Designing a nanobody against an ArsR family regulator

The target was an ArsR family transcriptional regulator from the Asgard group.

Target sequence: MPGMKEKLDRSEAILKKKRNTRQGLKMRNKILKYLFEAETHRATAPEIAENIDESYRVVTYHLSNMLQEKVVEKEKHSHINIWKITGLGQQTIRKWIEQNSKKD

Starting nanobody, numbered sequentially rather than by an antibody scheme: QVQLVETGGGLVQPGGSLRLSCTASGFTVSKKQMTWYRQAPGKQRELVAVISSRGGTRNYTDSVRGRFTISRDNTKNMVYLQMNSLKPEDTAVYYCNVVSNLSWGQGTQVTVSS

Predicted starting complex, target first:
Amino acid sequence: MPGMKEKLDRSEAILKKKRNTRQGLKMRNKILKYLFEAETHRATAPEIAENIDESYRVVTYHLSNMLQEKVVEKEKHSHINIWKITGLGQQTIRKWIEQNSKKD
Amino acid sequence: QVQLVETGGGLVQPGGSLRLSCTASGFTVSKKQMTWYRQAPGKQRELVAVISSRGGTRNYTDSVRGRFTISRDNTKNMVYLQMNSLKPEDTAVYYCNVVSNLSWGQGTQVTVSS
């Protein structure tokens, strides 16, 4: 598939203006897409950061917000957190992927 | 079919070292986060270590940090656990897996005893 285009549903973007910039939504979609498309649906934060080419700090910042929004959850193993996309998270990113595929 | 084979366990004295190996077949370990777990008698299986798919990061539980090192060799389709400064509480059957866990191998027994 050619390079992924970021596309925001215009109604979703309007509804999300209070909480996130377009840059913030792009980052969260990269994280969700990685988790959704990975065979595991699970990853540590360093794994995500390495594979989407973002800093650990940026990734963990967004993961903590996404946890409160219930699009991800975490499994604690001592201080190791394994992040997992939820059903709500899958619905969210699936719609985004479908919309971007149609416009290509 | 997916198969994971753990080797390298044995009987060792406290303070000793062992190197465990995990050979994967039916899939490639490249691009996968790989793990080691252990299970002591009468206890639940617990996560010990995780290595990122690119190998850039390694994470450990508190009880083994500084003593164990997870590593990978993608060209051999293998994952390793170097265990140093072994203690009696490290006695367990050790298993490797992918983070999503599809199937468990037989594991390899590590026994730390005088």
């Amino acid at each position: 598939m050619p390079g992924m285009k970021e596309k925001l549903d215009r109604s979703e973007a309007i509804l999300k203006k209070k909480r996130n910039t377009r840059q913030g939504l792009k980052m969260r979609n990269k994280i969700l897409k990685y988790l959704f498309e990975a065979e595991t649906h699970r990853a540590t934060a360093p794994e995500i950061a390495e594979n989407i080419d973002e800093s650990y700090r940026v990734v963990t910042y967004h993961l903590s917000n996404m946890l409160q929004e219930k699009v991800v959850e975490k499994e604690k193993h001592s201080h190791i957190n394994i992040w997992k996309i939820t059903g709500l998270g899958q619905q969210t990113i699936r719609k985004w992927i479908e919309q971007n595929s149609k416009k290509d | 079919q997916v198969q994971l084979v753990e080797t390298g366990g044995g009987l060792v004295q406290p303070g000793g070292s062992l190197r465990l190996s995990c050979t994967a077949s039916g899939f490639t370990v490249s691009k996968k986060q790989m793990t080691w777990y252990r299970q002591a008698p009468g206890k639940q299986r617990e996560l010990v270590a995780v290595i990122s798919s690119r190998g850039g990061t390694r994470n450990y539980t508190d009880s083994v940090r500084g003593r164990f090192t997870i590593s990978r060799d993608n060209t051999k389709n293998m994952v390793y656990l170097q265990m140093n400064s072994l203690k009696p509480e490290d006695t367990a059957v050790y298993y490797c897996n992918v983070v999503s866990n599809l199937s468990w191998g037989q594991g390899t027994q590590v026994t730390v005893s005088s």

All structures and binding outcomes described here were computed predictions, not experimental measurements.

The first variant, K32R/T57I, was predicted to form a less stable complex than the starting design, which remained the reference, the best design so far. Binder K32 in CDR1 had formed a salt bridge with target E39, while T57 in CDR2 had rested against target P46 and hydrogen-bonded to target E50. The variant could not be placed reliably, and neither replacement could be blamed individually.

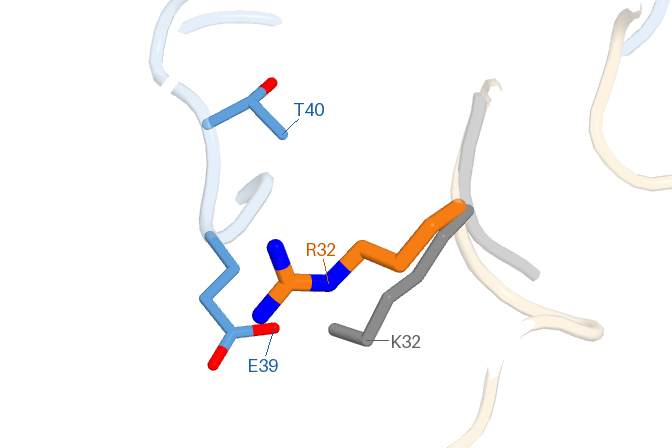
K32R overlaid on the reference pose near target E39 and T40, with the old side chain gray, the new one orange and target residues blue. The close-ups each come from a single predicted structure, whose polar contacts are dashed; only those that persist from model to model count as bonds in the text.

With T57S alone, the nanobody was predicted to bind more readily, and this variant became the reference. Serine kept the contact with target P46 and the backbone hydrogen bond to target E50, but lost threonine's side-chain bond to that glutamate. That bond therefore seemed dispensable, although the contacts did not explain the gain.

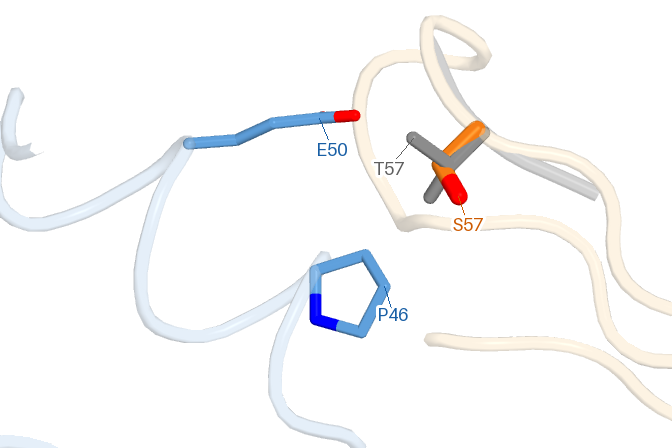
T57S beside target P46 and E50.

Q33E/V99L improved predicted target engagement, and both replacements were carried forward. In CDR1, glutamate retained glutamine's hydrogen bonds to the backbone and side chain of target T44, but lost one to the backbone of target R42 and brought a like charge near target E47. In CDR3, leucine lay against target A43 and I82, where valine had met R42 and I82. Better hydrophobic packing may have outweighed the repulsion, but the two effects were not separated.

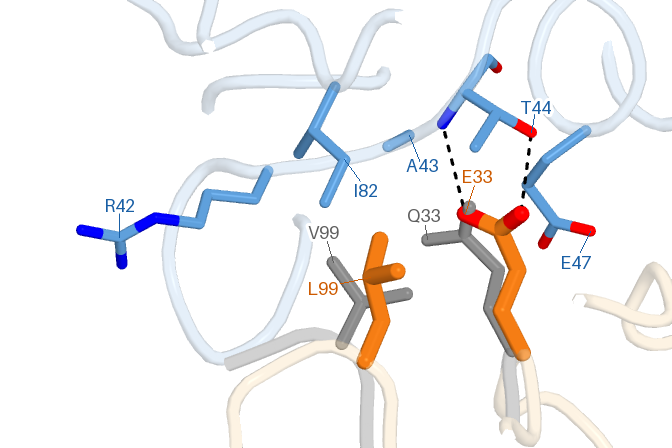
Q33E/V99L among target R42, A43, T44, E47 and I82.

Following R54A/L99Y, the modelled complex was far less stable, and the reference stood. Binder R54 in CDR2 had bonded to the backbone of target E50, touched N51 and formed a salt bridge with D53. Alanine offered neither that reach nor that charge, while tyrosine added bulk where leucine had met target A43 and I82. No dependable pose emerged, and either replacement could have been responsible.

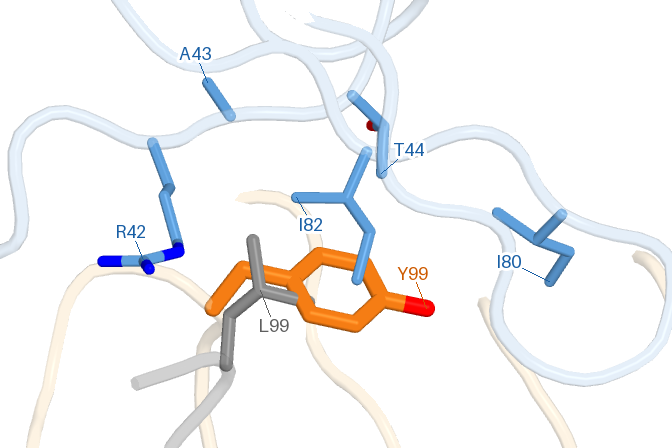
L99Y with target R42, A43, T44, I80 and I82.

The R54Y variant was expected to bind far less readily and was discarded. Its binding arrangement was uncertain, but tyrosine could not have reproduced the salt bridge to target D53. This suggested that the acidic patch around target E50 and D53 preferred a flexible, positive side chain to a neutral ring.

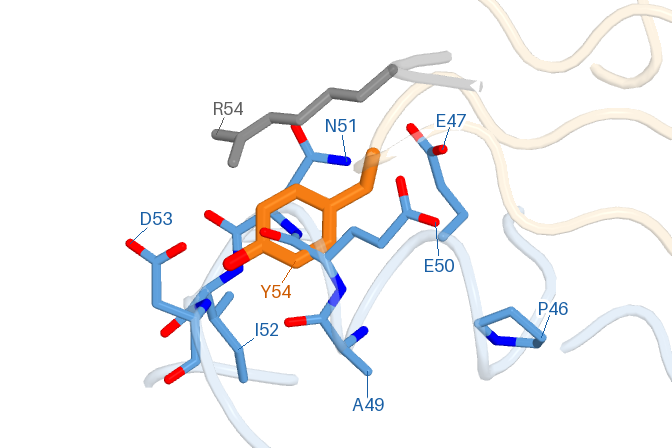
R54Y overlaid on the reference pose near target E50, N51 and D53.

V50P sharply reduced computed engagement, leaving the reference unchanged. Binder V50 in CDR2 had made a hydrophobic contact with target I80, and the variant had no convincing placement. Proline, though also nonpolar, restricts the backbone and lacks an amide hydrogen, so it may have distorted the strand leading into the CDR2 loop.

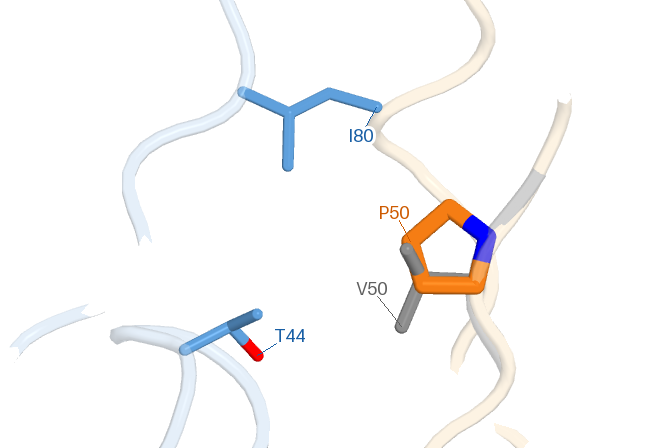
V50P overlaid on the reference pose near target T44 and I80.

After E33W, the complex was predicted to be much less stable, so glutamate was retained. Binder E33 had hydrogen-bonded to target T44 while lying against target E47. With no trustworthy structure to inspect, a plausible inference was that the large indole ring could neither fit that space nor preserve those bonds.

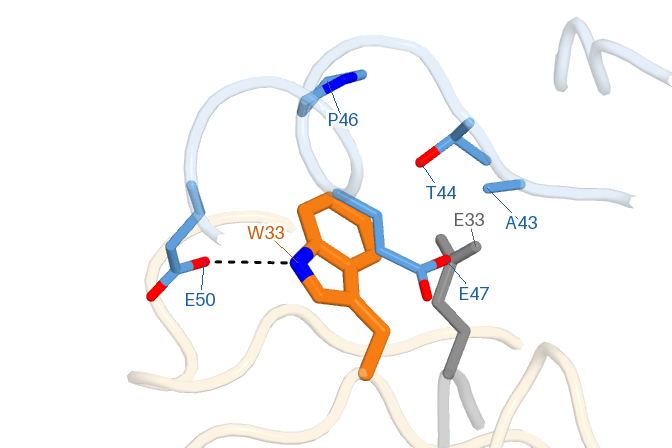
E33W near target A43, T44, P46 and E47.

With E33Y, the nanobody was predicted to bind much less readily, and the reference again held. Tyrosine could hydrogen-bond in principle, but its hydroxyl lay beyond a rigid ring, probably ill placed to replace glutamate at target T44. This pose was also unresolved. Together, the two variants suggested that binder position 33 tolerated aromatic bulk poorly.

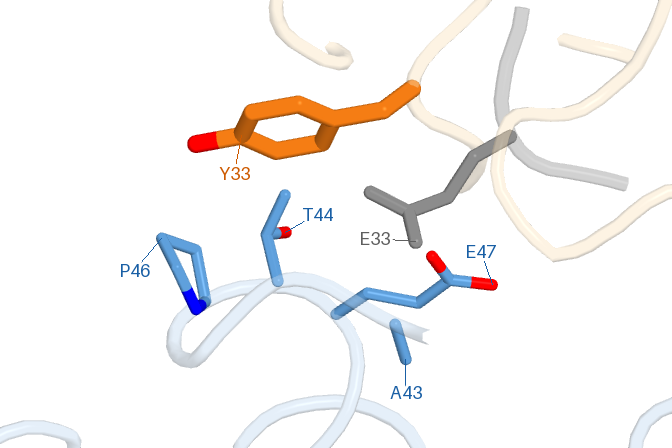
E33Y near target A43, T44, P46 and E47.

L99M/S100R left predicted engagement about the same and was not adopted. Methionine preserved the contact with target I82 and leaned on target R42 instead of A43. Arginine touched target T40, as serine had, but placed its positive charge near target R42. Either both replacements were tolerated or their effects offset each other.

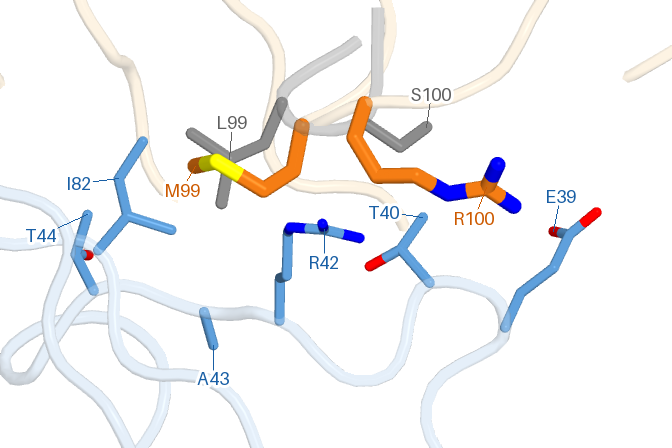
L99M/S100R with target T40, R42, A43 and I82.

Following S52R/S53Y, the computed complex was far less stable, and both serines were kept. In CDR2, S52 had hydrogen-bonded to target E50, and S53 to target E47 and N51. Such short side chains held the loop close to the target helix, so larger ones may have forced it away. The variant yielded no reliable geometry against which to check this.

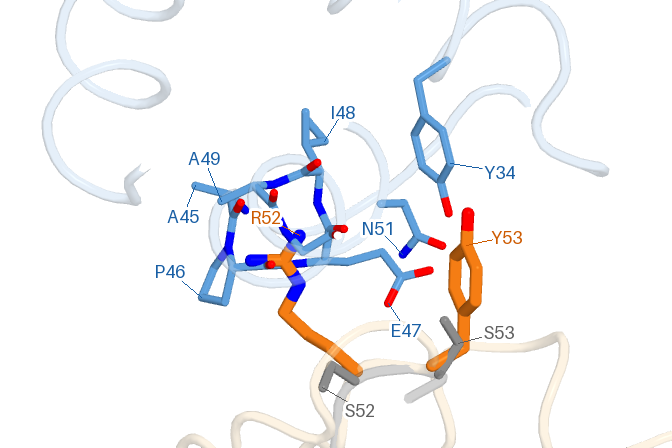
S52R/S53Y overlaid on the reference pose near target Y34, E47, E50 and N51.

The K32H/S100G variant was predicted to bind far more readily and became the new reference. Histidine rested against target E39 in place of lysine's salt bridge. Glycine only grazed target T40 and R42, but the neighbouring binder residue, L99, gained a backbone hydrogen bond to T40. Glycine's flexibility may have let CDR3 settle closer, although the gain could be credited only to the pair.

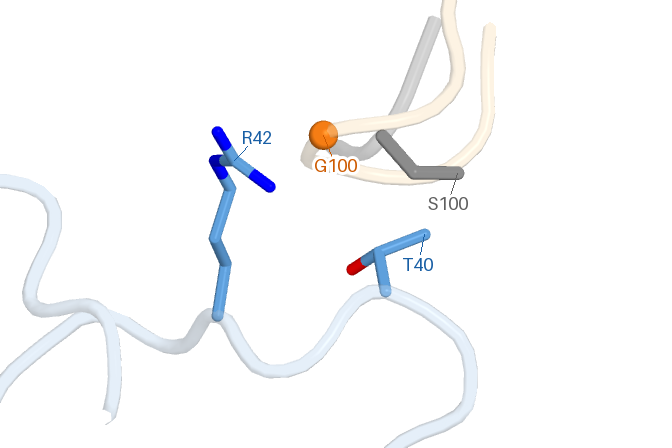
S100G beside target T40 and R42.

N59K/L99Y reduced modelled engagement and was set aside. Lysine kept asparagine's contact with target I80 and also reached P46. Tyrosine gave up target A43 but gained hydrogen bonds to target E75 and H77. Elsewhere, binder framework residue L47 lost contact with target I80, and binder R54 shifted from target N51 toward E50. The added contacts may thus have come at the expense of the overall fit.

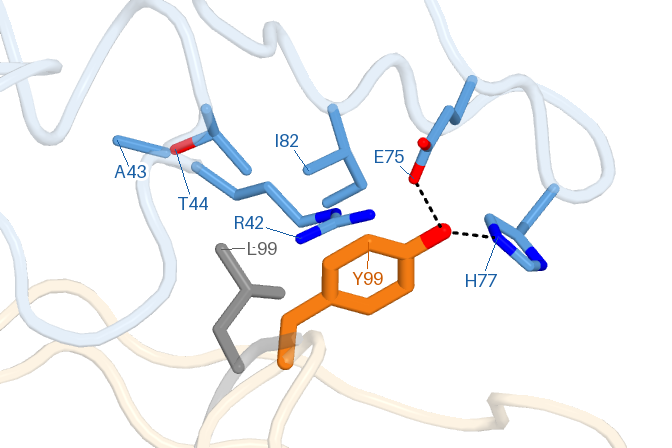
L99Y among target R42, A43, E75, H77 and I82.

With S52D/G100S, the predicted stability of the complex fell steeply, and the reference stayed. Aspartate put a negative charge where binder S52 had bonded to target E50, while serine restored a side chain near target T40. Repulsion and a stiffer CDR3 were both possible causes, and no credible pose was available to distinguish them.

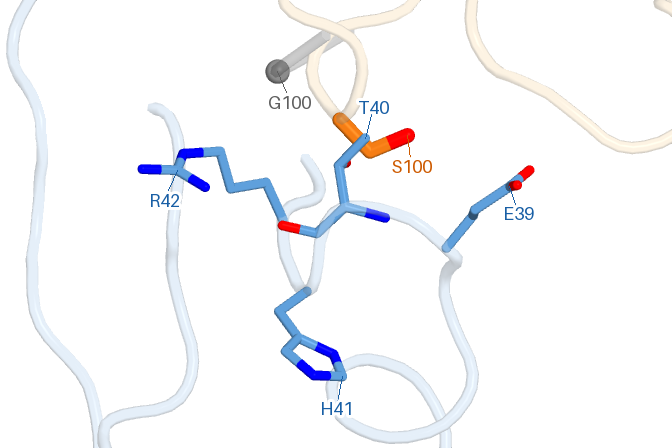
G100S overlaid on the reference pose near target E39, T40, H41 and R42.

The S57G/N101W variant was expected to bind about as readily as the reference and was not carried forward. Glycine lost the contact with target P46 but kept the backbone bond to target E50. Tryptophan lay against target E39 and hydrogen-bonded to it, whereas asparagine had merely brushed target T40. Other gains, including a backbone bond from binder G56 to target E50, appeared to balance the loss of contacts from binder H32, S53 and T61 to target E39, N51 and S78, respectively.

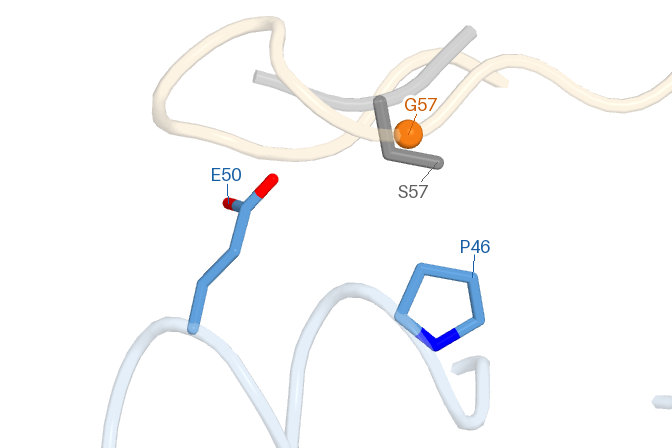
S57G beside target P46 and E50.

E33R/G56S greatly reduced predicted engagement and was rejected. Arginine might have complemented target E47, but its length could have disrupted the bonds to target T44. Binder G56 had scarcely contacted target E50, yet serine there could have restricted the CDR2 turn. The variant's placement was too uncertain to support either explanation over the other.

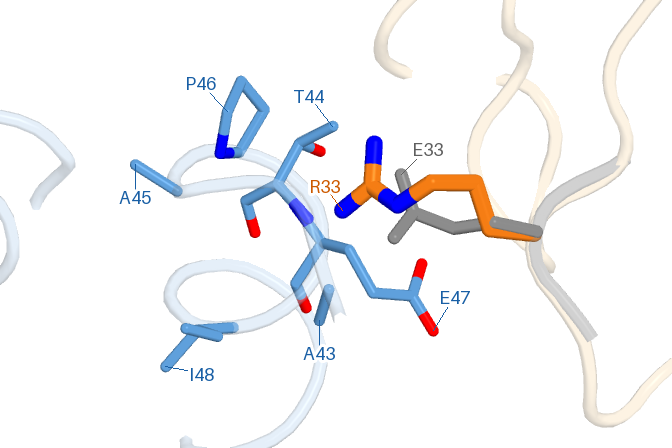
E33R overlaid on the reference pose near target A43, T44 and E47.

Following S53H, the modelled complex was less stable, so serine remained. Histidine preserved the hydrogen bonds to target E47, but touched target N51 without bonding to it. Next door, binder R54 lost its contacts with target N51 and its salt bridge with target D53. The larger ring apparently fitted at its neighbour's expense.

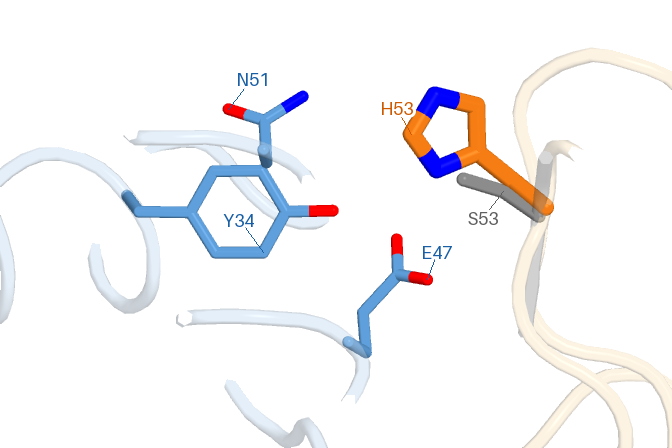
S53H with target Y34, E47 and N51.

With S52D alone, the nanobody was predicted to bind far less readily, and the reference was kept. The hydrogen bond to target E50 gave way to a close approach of two negative charges. Binder S53 and R54 also lost their bonds to target N51, and R54 its bond to the backbone of target E50. Repulsion seemed to unsettle the whole loop, which could have sufficed to explain the S52D/G100S result.

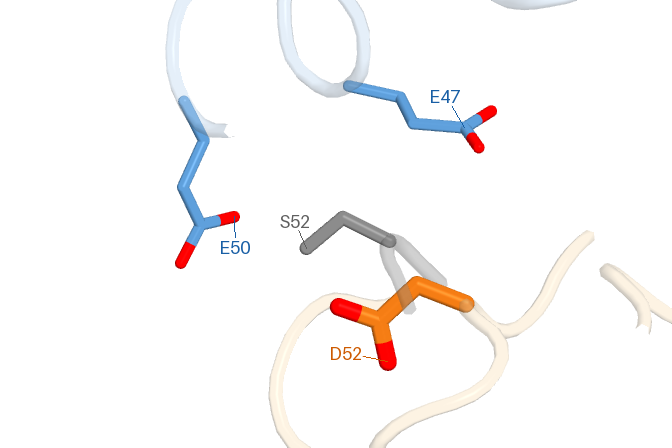
S52D beside target E47 and E50.

The best design overall carried K32H/Q33E/T57S/V99L/S100G. It was predicted to bind far better than the starting nanobody, and its interface was modelled with confidence.

Final sequence: QVQLVETGGGLVQPGGSLRLSCTASGFTVSKHEMTWYRQAPGKQRELVAVISSRGGSRNYTDSVRGRFTISRDNTKNMVYLQMNSLKPEDTAVYYCNVLGNLSWGQGTQVTVSS

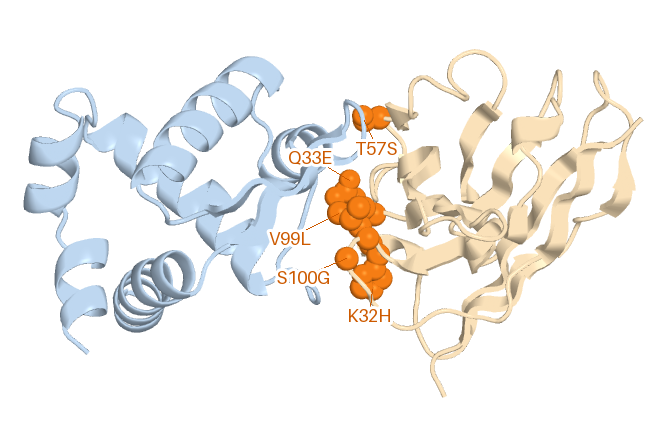
The final complex, with the target pale blue, the binder pale orange and side chains differing from the start shown as orange spheres.

Taken together, the predictions favored a CDR2 closely matched to the target's acidic helix. This meant small hydrogen-bonding serines at binder positions 52 and 53 for target E47, E50 and N51, arginine at 54 for target D53, and a small residue at 57 whose backbone could reach target E50. Binder L47 and V50 supplied nonpolar contact with target I80. At binder position 33, the predictions favored a medium-sized polar side chain bonding to target T44, and at 99 an aliphatic one against target I82. Histidine at 32 and glycine at 100, near target E39 and T40, were favored as a pair.

The predictions disfavored a negative charge at binder position 52, proline at 50, and aromatic rings at 33, 53 or 54. Tyrosine at 99 was also suspect, though it was tested only alongside other replacements. New contacts did not by themselves improve predicted binding, particularly when the existing CDR2 hydrogen bonds were disturbed.